Interviewer: A helix glutamate is the lone acidic residue at this site on arsenate reductase from Bacillota, and our binder is a nanobody. Both chains are numbered sequentially, without an antibody scheme.

The target is: MNIQIFGKSKCFDTKKAERYFKERRISFQSVDLLKYGISPGELKSVKNAVGLDALIDARHPDAALLTYLAYEEDKLEKLLEVPRLLKTPIVRNGRQATVGYCPEIWKDWS

The starting nanobody is: QVQLVESGGGLVQAGGSLRLSCAASGRTSKLWIMGWYRQAPGKQRELVAAINYYGFTHYGDFVKGRFTISRGNAKNTVYLQMNSLSVEDTAVYYCAADPDGFRPINDLTEEDFDYWGQGTQVTVSS

Computed backbone of the complex, before any changes:
């Protein structure tokens, strides 16, 4: 297993995800999404696993700005520039990924 | 594009230390992963160390705690502090960079790196 967690400090589900892996003694890399962002390759890999709509924090008031972009690549670029628009936690295991608190998926990862 | 220039190589006695440096120039995008590879004559090129933008590191098994990779994100610089050198460490050391950051730091291949330096020779004498 090769776990990365991209999260926000005020995100309760980020804390739950970190606890899930810590309690199971699974090592993980925790990335402060607002401080560091996420790489283009990592974001594209997550998008391929979960789809573009799952990445977007629809509750954020600025999320509507993405609807005016015609192309998926432009939406991804905007998410890279403005990471606060990303829904958290983003949890990766190599090419596998989830968005949100997903213990039923994580229990089957290897 | 991006150009990587290594420095700090040279001749050193066994048990000694060297510090390698690599600076990126050209168009400046973030280099999400930077690292060092080495190639001895007649051998395959092998990963020495890698570091991502977040500061997580990975080392080749042969390093055994002797080397330390570090980076300066603002200038896309990467360093390799090499201690307790032995003759088996004699090789050309290459700086490499990946602007995409697709793979986890411990699952990298040479194909993940788009940019390569020309290499710096490290020679360890007994």
């Amino acid at each position: 297993m090769n776990i990365q967690i991209f999260g926000k400090s005020k995100c309760f589900d980020t804390k739950k995800a970190e606890r899930y892996f810590k309690e199971r003694r699974i090592s993980f890399q925790s990335v402060d999404l607002l401080k560091y962002g996420i790489s283009p390759g990592e974001l594209k890999s997550v998008k391929n696993a979960v789809g573009l709509d799952a990445l977007i924090d629809a509750r954020h008031p600025d999320a509507a700005l993405l609807t005016y972009l015609a192309y998926e690549e432009d939406k991804l670029e905007k998410l890279l520039e403005v990471p606060r628009l990303l829904k958290t936690p983003i949890v990766r295991n190599g090419r596998q990924a989830t968005v949100g608190y997903c213990p039923e998926i994580w229990k089957d990862w290897s | 594009q991006v150009q990587l220039v290594e420095s700090g190589g040279g001749l050193v006695q066994a048990g000694g230390s060297l510090r390698l440096s690599c600076a990126a120039s050209g168009r400046t995008s973030k280099l999400w992963i930077m690292g060092w590879y080495r190639q001895a004559p007649g051998k395959q090129r092998e990963l020495v160390a890698a570091i991502n933008y977040y500061g997580f590191t990975h080392y080749g098994d042969f390093v055994k705690g002797r080397f330390t990779i570090s980076r300066g994100n603002a200038k896309n610089t990467v360093y390799l502090q090499m201690n307790s050198l032995s003759v088996e460490d004699t090789a050309v050391y290459y700086c490499a960079a990946d602007p995409d950051g697709f793979r986890p730091i411990n699952d990298l291949t040479e194909e993940d790196f788009d940019y390569w330096g020309q290499g710096t020779q490290v020679t360890v004498s007994s």

How do they meet?

Designer: Every structure and binding effect here is a model's prediction, with nothing measured. The binder's Trp32 rests on target Ile38, Ser39 and Pro40. Its CDR2 aromatics face target Phe6, Gln29, Val31, Tyr36 and that glutamate, Glu42, while its CDR3 backbone hydrogen-bonds to target Ser39, Gly41 and Arg92.

Interviewer: With that as the baseline, what do Y54K and F56S in CDR2 do alongside I105H in CDR3?

Designer: Computed binding goes down sharply, and no reliable pose emerges. In the baseline, Tyr54 lies against target Phe6, Val31, Tyr36 and Glu42, hydrogen-bonding to Glu42 and the Ser39 backbone. Binder Phe56 leans on target Gln29, which Ile105 just grazes. Losing two rings may be the cause, but this mutant cannot separate the replacements.

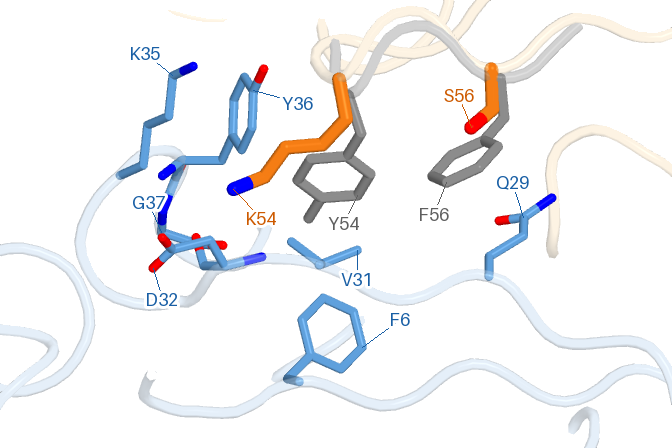
Y54K and F56S laid onto the baseline pose, old side chains gray and new ones orange, with target residues including Phe6, Gln29, Val31 and Tyr36 in blue. The close-ups each come from a single predicted structure, whose polar contacts are dashed; the text counts only contacts that most of the models share.

Interviewer: And Y54F alone?

Designer: It is predicted to impair binding severely, leaving the placement uncertain. Phenylalanine keeps the ring and lacks only the hydroxyl, which suggests that this baseline depends on the hydrogen bonds to target Ser39 and Glu42.

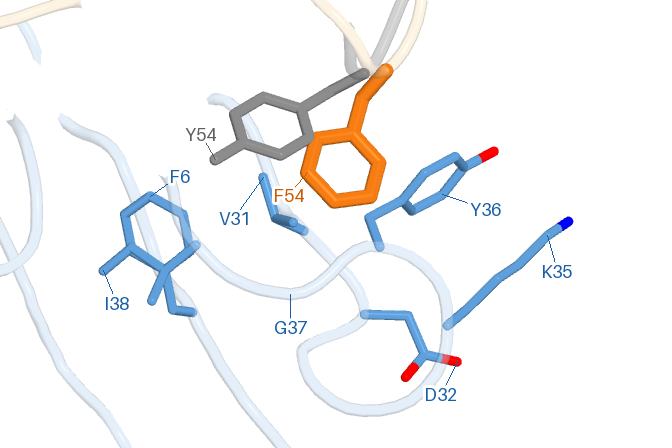
Y54F on the baseline pose, near target Phe6, Val31 and Tyr36.

Interviewer: What about D107S in CDR3?

Designer: Computed binding goes up, and this mutant becomes the baseline. Aspartate and serine both merely brush target Asn2, so the contacts don't explain why removing the negative charge helps.

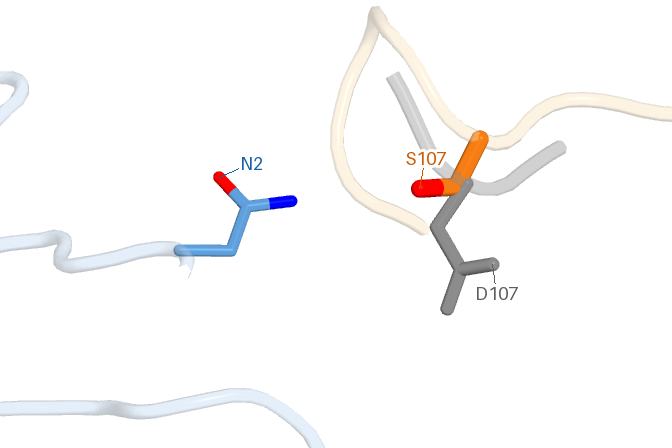
D107S beside target Asn2.

Interviewer: Next door, L108V?

Designer: Computed binding holds about level, and Leu108 stays. Neither hydrophobic side chain keeps hold of the target. Elsewhere, a hydrogen bond that this baseline makes from its Asp100 side chain to the target's Gly41 backbone disappears, at no evident cost.

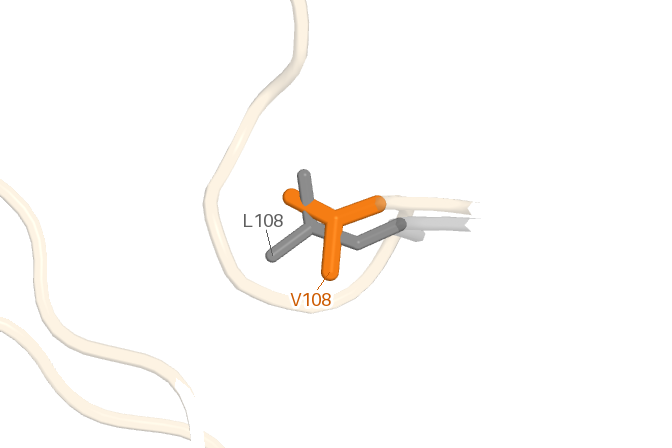
L108V, with no target residue close enough to draw.

Interviewer: Suppose CDR2 takes N52Y, Y53F and Y54W together.

Designer: Computed binding goes far down, with no dependable pose. Beforehand, binder Asn52 skims target Gln29, and binder Tyr53 sits against target Tyr36. Tryptophan lacks the Tyr54 hydroxyl, and the added bulk may crowd the loop, though no single replacement can be blamed.

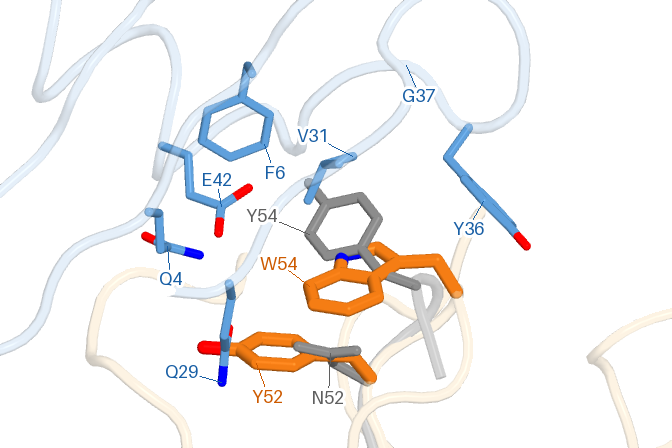
Y54W and N52Y on the baseline pose, near target Gln29, Tyr36 and Glu42.

Interviewer: How does R103S in CDR3 fare?

Designer: It is predicted to impair binding. Arg103 has no lasting target contact in this baseline, and serine only grazes target Ser39 and Glu42. The pose shifts, however: binder Phe56 takes over from Tyr53 against target Tyr36, and binder Tyr54 leaves target Phe6 and Val31. The effect may therefore be indirect.

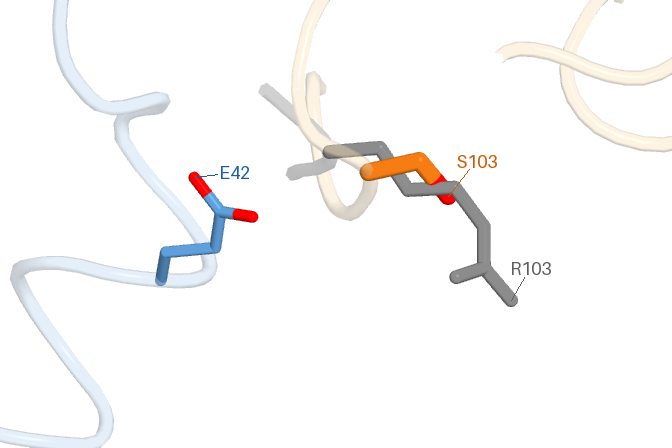
R103S near target Glu42, with the old binder laid onto the new pose.

Interviewer: What of W32N, Y54T and I105L, one in each CDR?

Designer: Computed binding goes down steeply, and the mutant cannot be placed reliably. Asparagine offers much less surface than tryptophan to target Ile38, Ser39 and Pro40, while threonine is probably too short to make the Tyr54 hydrogen bonds. Either could matter, and the replacement at 105 cannot be cleared.

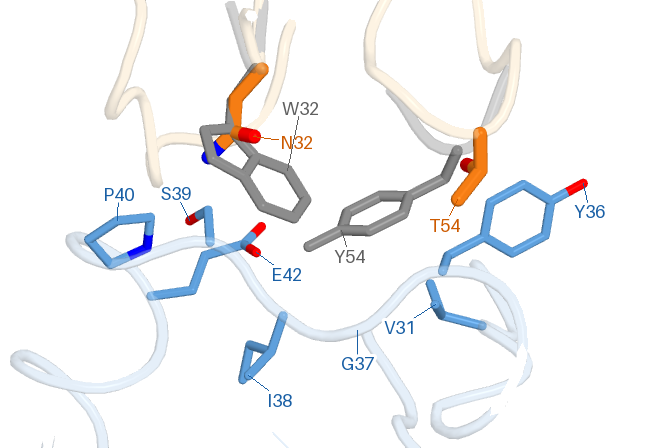
Y54T and W32N on the baseline pose, near target Tyr36, Ile38, Ser39 and Pro40.

Interviewer: And F56P?

Designer: That is predicted to impair binding greatly, with no trustworthy pose. Proline removes the aromatic ring that lies on target Gln29 and also constrains the backbone, so both packing and loop shape may suffer.

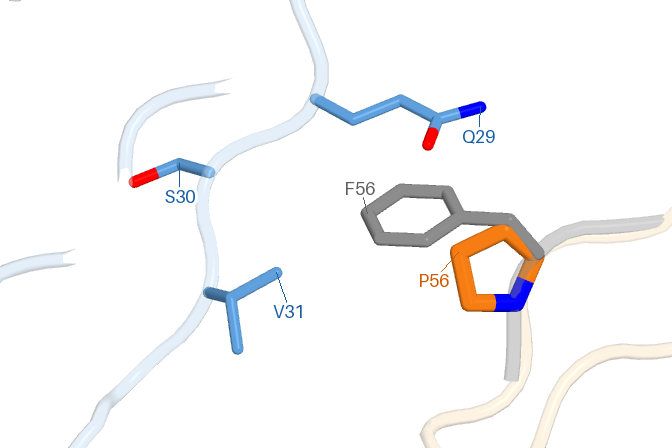
F56P on the baseline pose, beside target Gln29, Ser30 and Val31.

Interviewer: What happens with F102N in CDR3?

Designer: Computed binding is essentially unchanged, and the baseline keeps Phe102. Phenylalanine contacts target Gly41 and Ser45, with a backbone hydrogen bond to target Arg92. Asparagine retains only the Gly41 contact, so the others appear dispensable here.

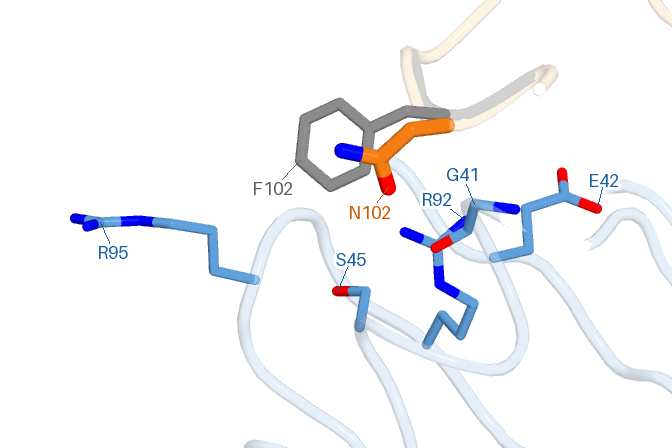
F102N among target Gly41, Glu42, Ser45, Arg92 and Arg95.

Interviewer: How about F56H, D100G and N106S?

Designer: Computed binding goes a long way down, and no convincing pose remains. The replacements alter three side chains that engage the target: Phe56 at Gln29, Asp100 at the Gly41 backbone, and Asn106, which hydrogen-bonds to Asn2. Glycine may also loosen CDR3, but their separate shares are unknown.

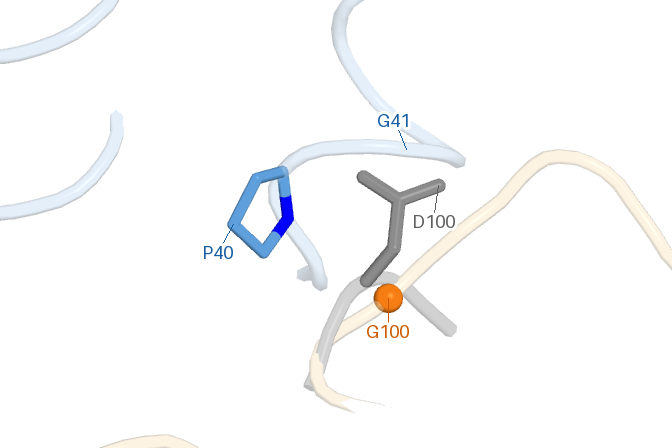
D100G on the baseline pose, beside target Pro40 and Gly41.

Interviewer: And D100I by itself?

Designer: Computed binding goes down. Isoleucine preserves the backbone hydrogen bonds to target Ser39 and Gly41, but cannot make aspartate's side-chain bond to Gly41. That is probably only part of the reason, since the L108V mutant loses the same bond harmlessly. A branched, nonpolar group may also suit this spot poorly.

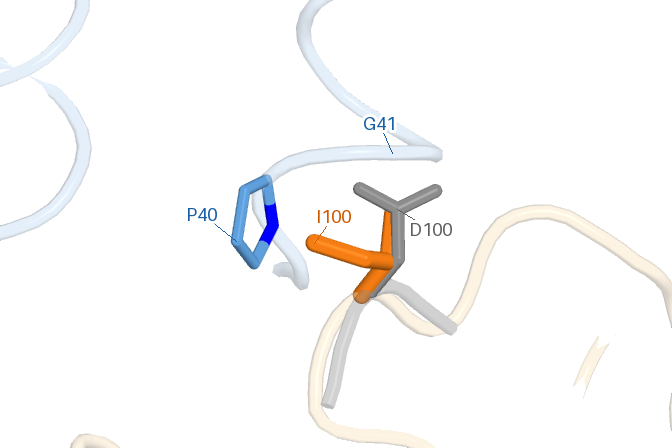
D100I beside target Pro40 and Gly41.

Interviewer: What does F56Y do?

Designer: It is predicted to impair binding heavily, and the pose becomes uncertain. The ring that meets target Gln29 gains only a hydroxyl. Taken with proline, this suggests a narrow preference for phenylalanine, though the contacts don't reveal why.

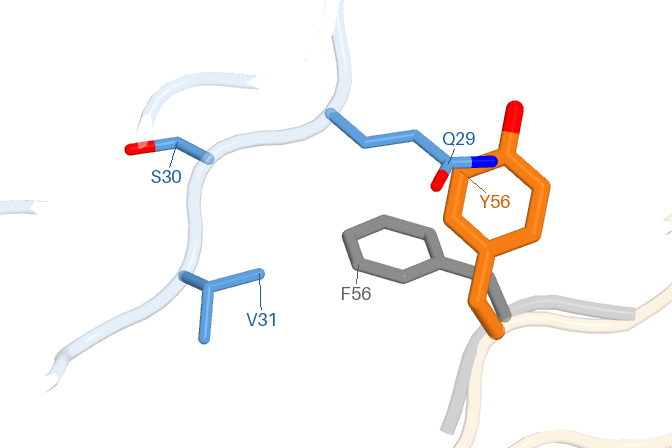
F56Y on the baseline pose, beside target Gln29, Ser30 and Val31.

Interviewer: Take I33T in CDR1, with N52R and R103Q.

Designer: Computed binding goes up sharply, and all three join D107S in the baseline. Where Asn52 only skims target Gln29, Arg52 forms a salt bridge with target Glu42 and a hydrogen bond to Ser39. Its long, positive side chain plausibly suits that acidic spot, although this mutant alone cannot assign credit. Binder position 33 has no stable contact either way, and Gln103 just brushes target Glu42.

The packing rearranges too. Binder Phe56 gains target Val31 and Tyr36, and binder Pro104 gains target Gln4. Meanwhile, binder Tyr53 leaves target Tyr36, and binder Tyr54 leaves target Phe6 and Val31.

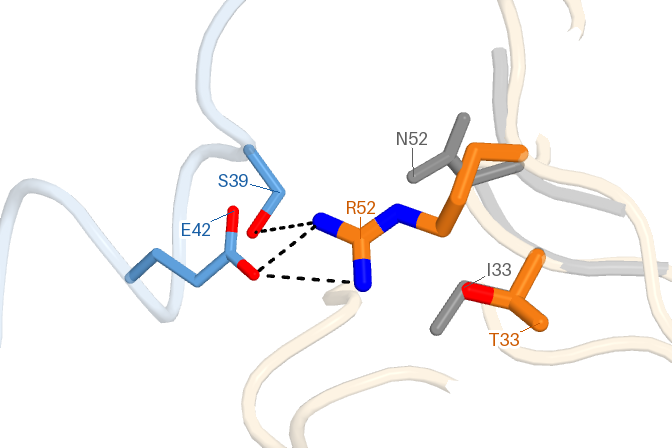
N52R and I33T with target Ser39 and Glu42, the old binder laid onto the new pose.

Interviewer: From there, what about T33I, Q103S and L108V?

Designer: Computed binding scarcely moves, so the baseline stands. Binder positions 33 and 108 still lack stable contacts, and serine at 103 grazes target Glu42 as glutamine does. Binder Arg52 trades its hydrogen bond to target Ser39 for one to the Gly37 backbone, keeping the salt bridge. Thr33 seems unnecessary, and serine at 103, unfavorable earlier, appears tolerable in this setting.

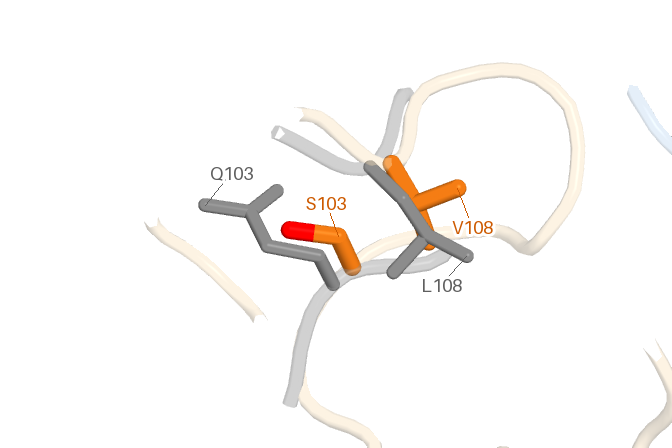
Q103S and L108V, with no target residue close enough to draw.

Interviewer: And R52Q, F56I and F102I?

Designer: Together they are predicted to impair binding severely, with no credible pose. Neutral glutamine cannot form the salt bridge to target Glu42. Isoleucines replace the Phe56 ring on target Gln29, Val31 and Tyr36, and the Phe102 ring on target Gly41, Ser45 and Arg95. The earlier tolerance at 102 points tentatively toward the CDR2 replacements.

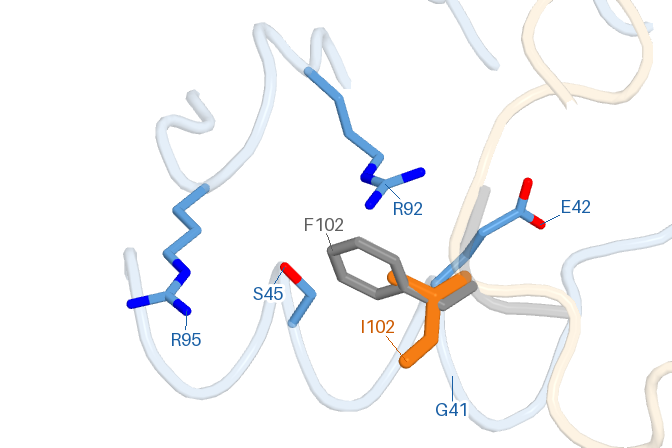
F102I among target Gly41, Glu42, Ser45, Arg92 and Arg95.

Interviewer: What does the lone reversion R52N do?

Designer: Computed binding goes far down. Asparagine holds no lasting contact, so the bonds to target Glu42 and Ser39 vanish. Binder Tyr54 returns to target Phe6, Val31 and the Ser39 backbone, while binder Phe56 and Pro104 give up their added packing. This isolates Arg52 as important to the baseline and suggests that it also supports the rearranged interface.

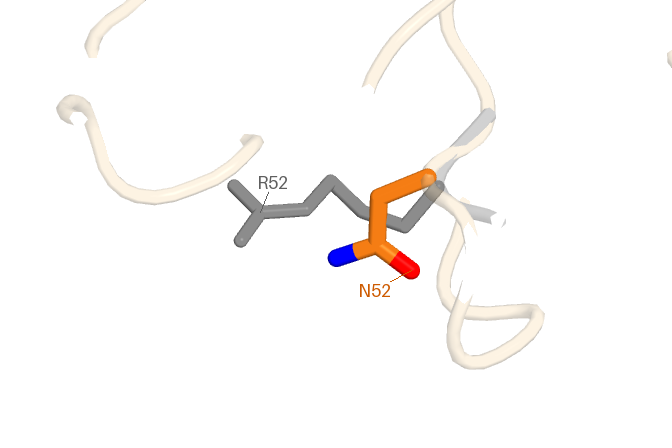
R52N, with the old binder laid onto the new pose and no target residue close enough to draw.

Interviewer: Which design comes out best overall?

Designer: The one carrying I33T, N52R, R103Q and D107S. Its computed binding is far above that of the start, and its interface is predicted with confidence.

Its sequence is: QVQLVESGGGLVQAGGSLRLSCAASGRTSKLWTMGWYRQAPGKQRELVAAIRYYGFTHYGDFVKGRFTISRGNAKNTVYLQMNSLSVEDTAVYYCAADPDGFQPINSLTEEDFDYWGQGTQVTVSS

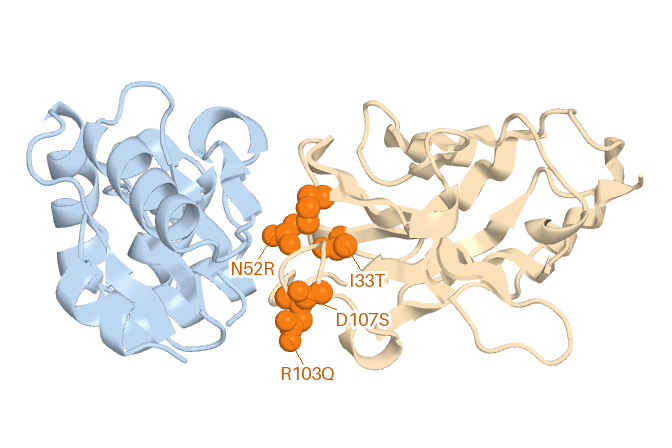
The final complex, target pale blue and binder pale orange, with side chains that differ from the start as orange spheres.

Interviewer: So what does this target want from a binder?

Designer: The predictions favor arginine at binder position 52, reaching target Glu42 and Ser39, and phenylalanine at 56, covering target Gln29, Val31 and Tyr36. They favor tyrosine at 54, although its replacements all precede Arg52, and in the final pose it simply rests on target Tyr36. Binder Trp32 covers target Ile38 through Pro40, but is never replaced alone.

In CDR3, they favor aspartate at 100, with the backbone at 100 and 101 hydrogen-bonding around target Ser39 and Gly41. Serine is preferred to aspartate at 107, where it ends up hydrogen-bonded to target Asn2. Binder positions 33, 102 and 108 look more forgiving, while 103 seems to depend on its surroundings. The predictions argue against a short neutral residue at 52, isoleucine at 100, and even the seemingly mild step of removing a hydroxyl at 54 or adding one at 56.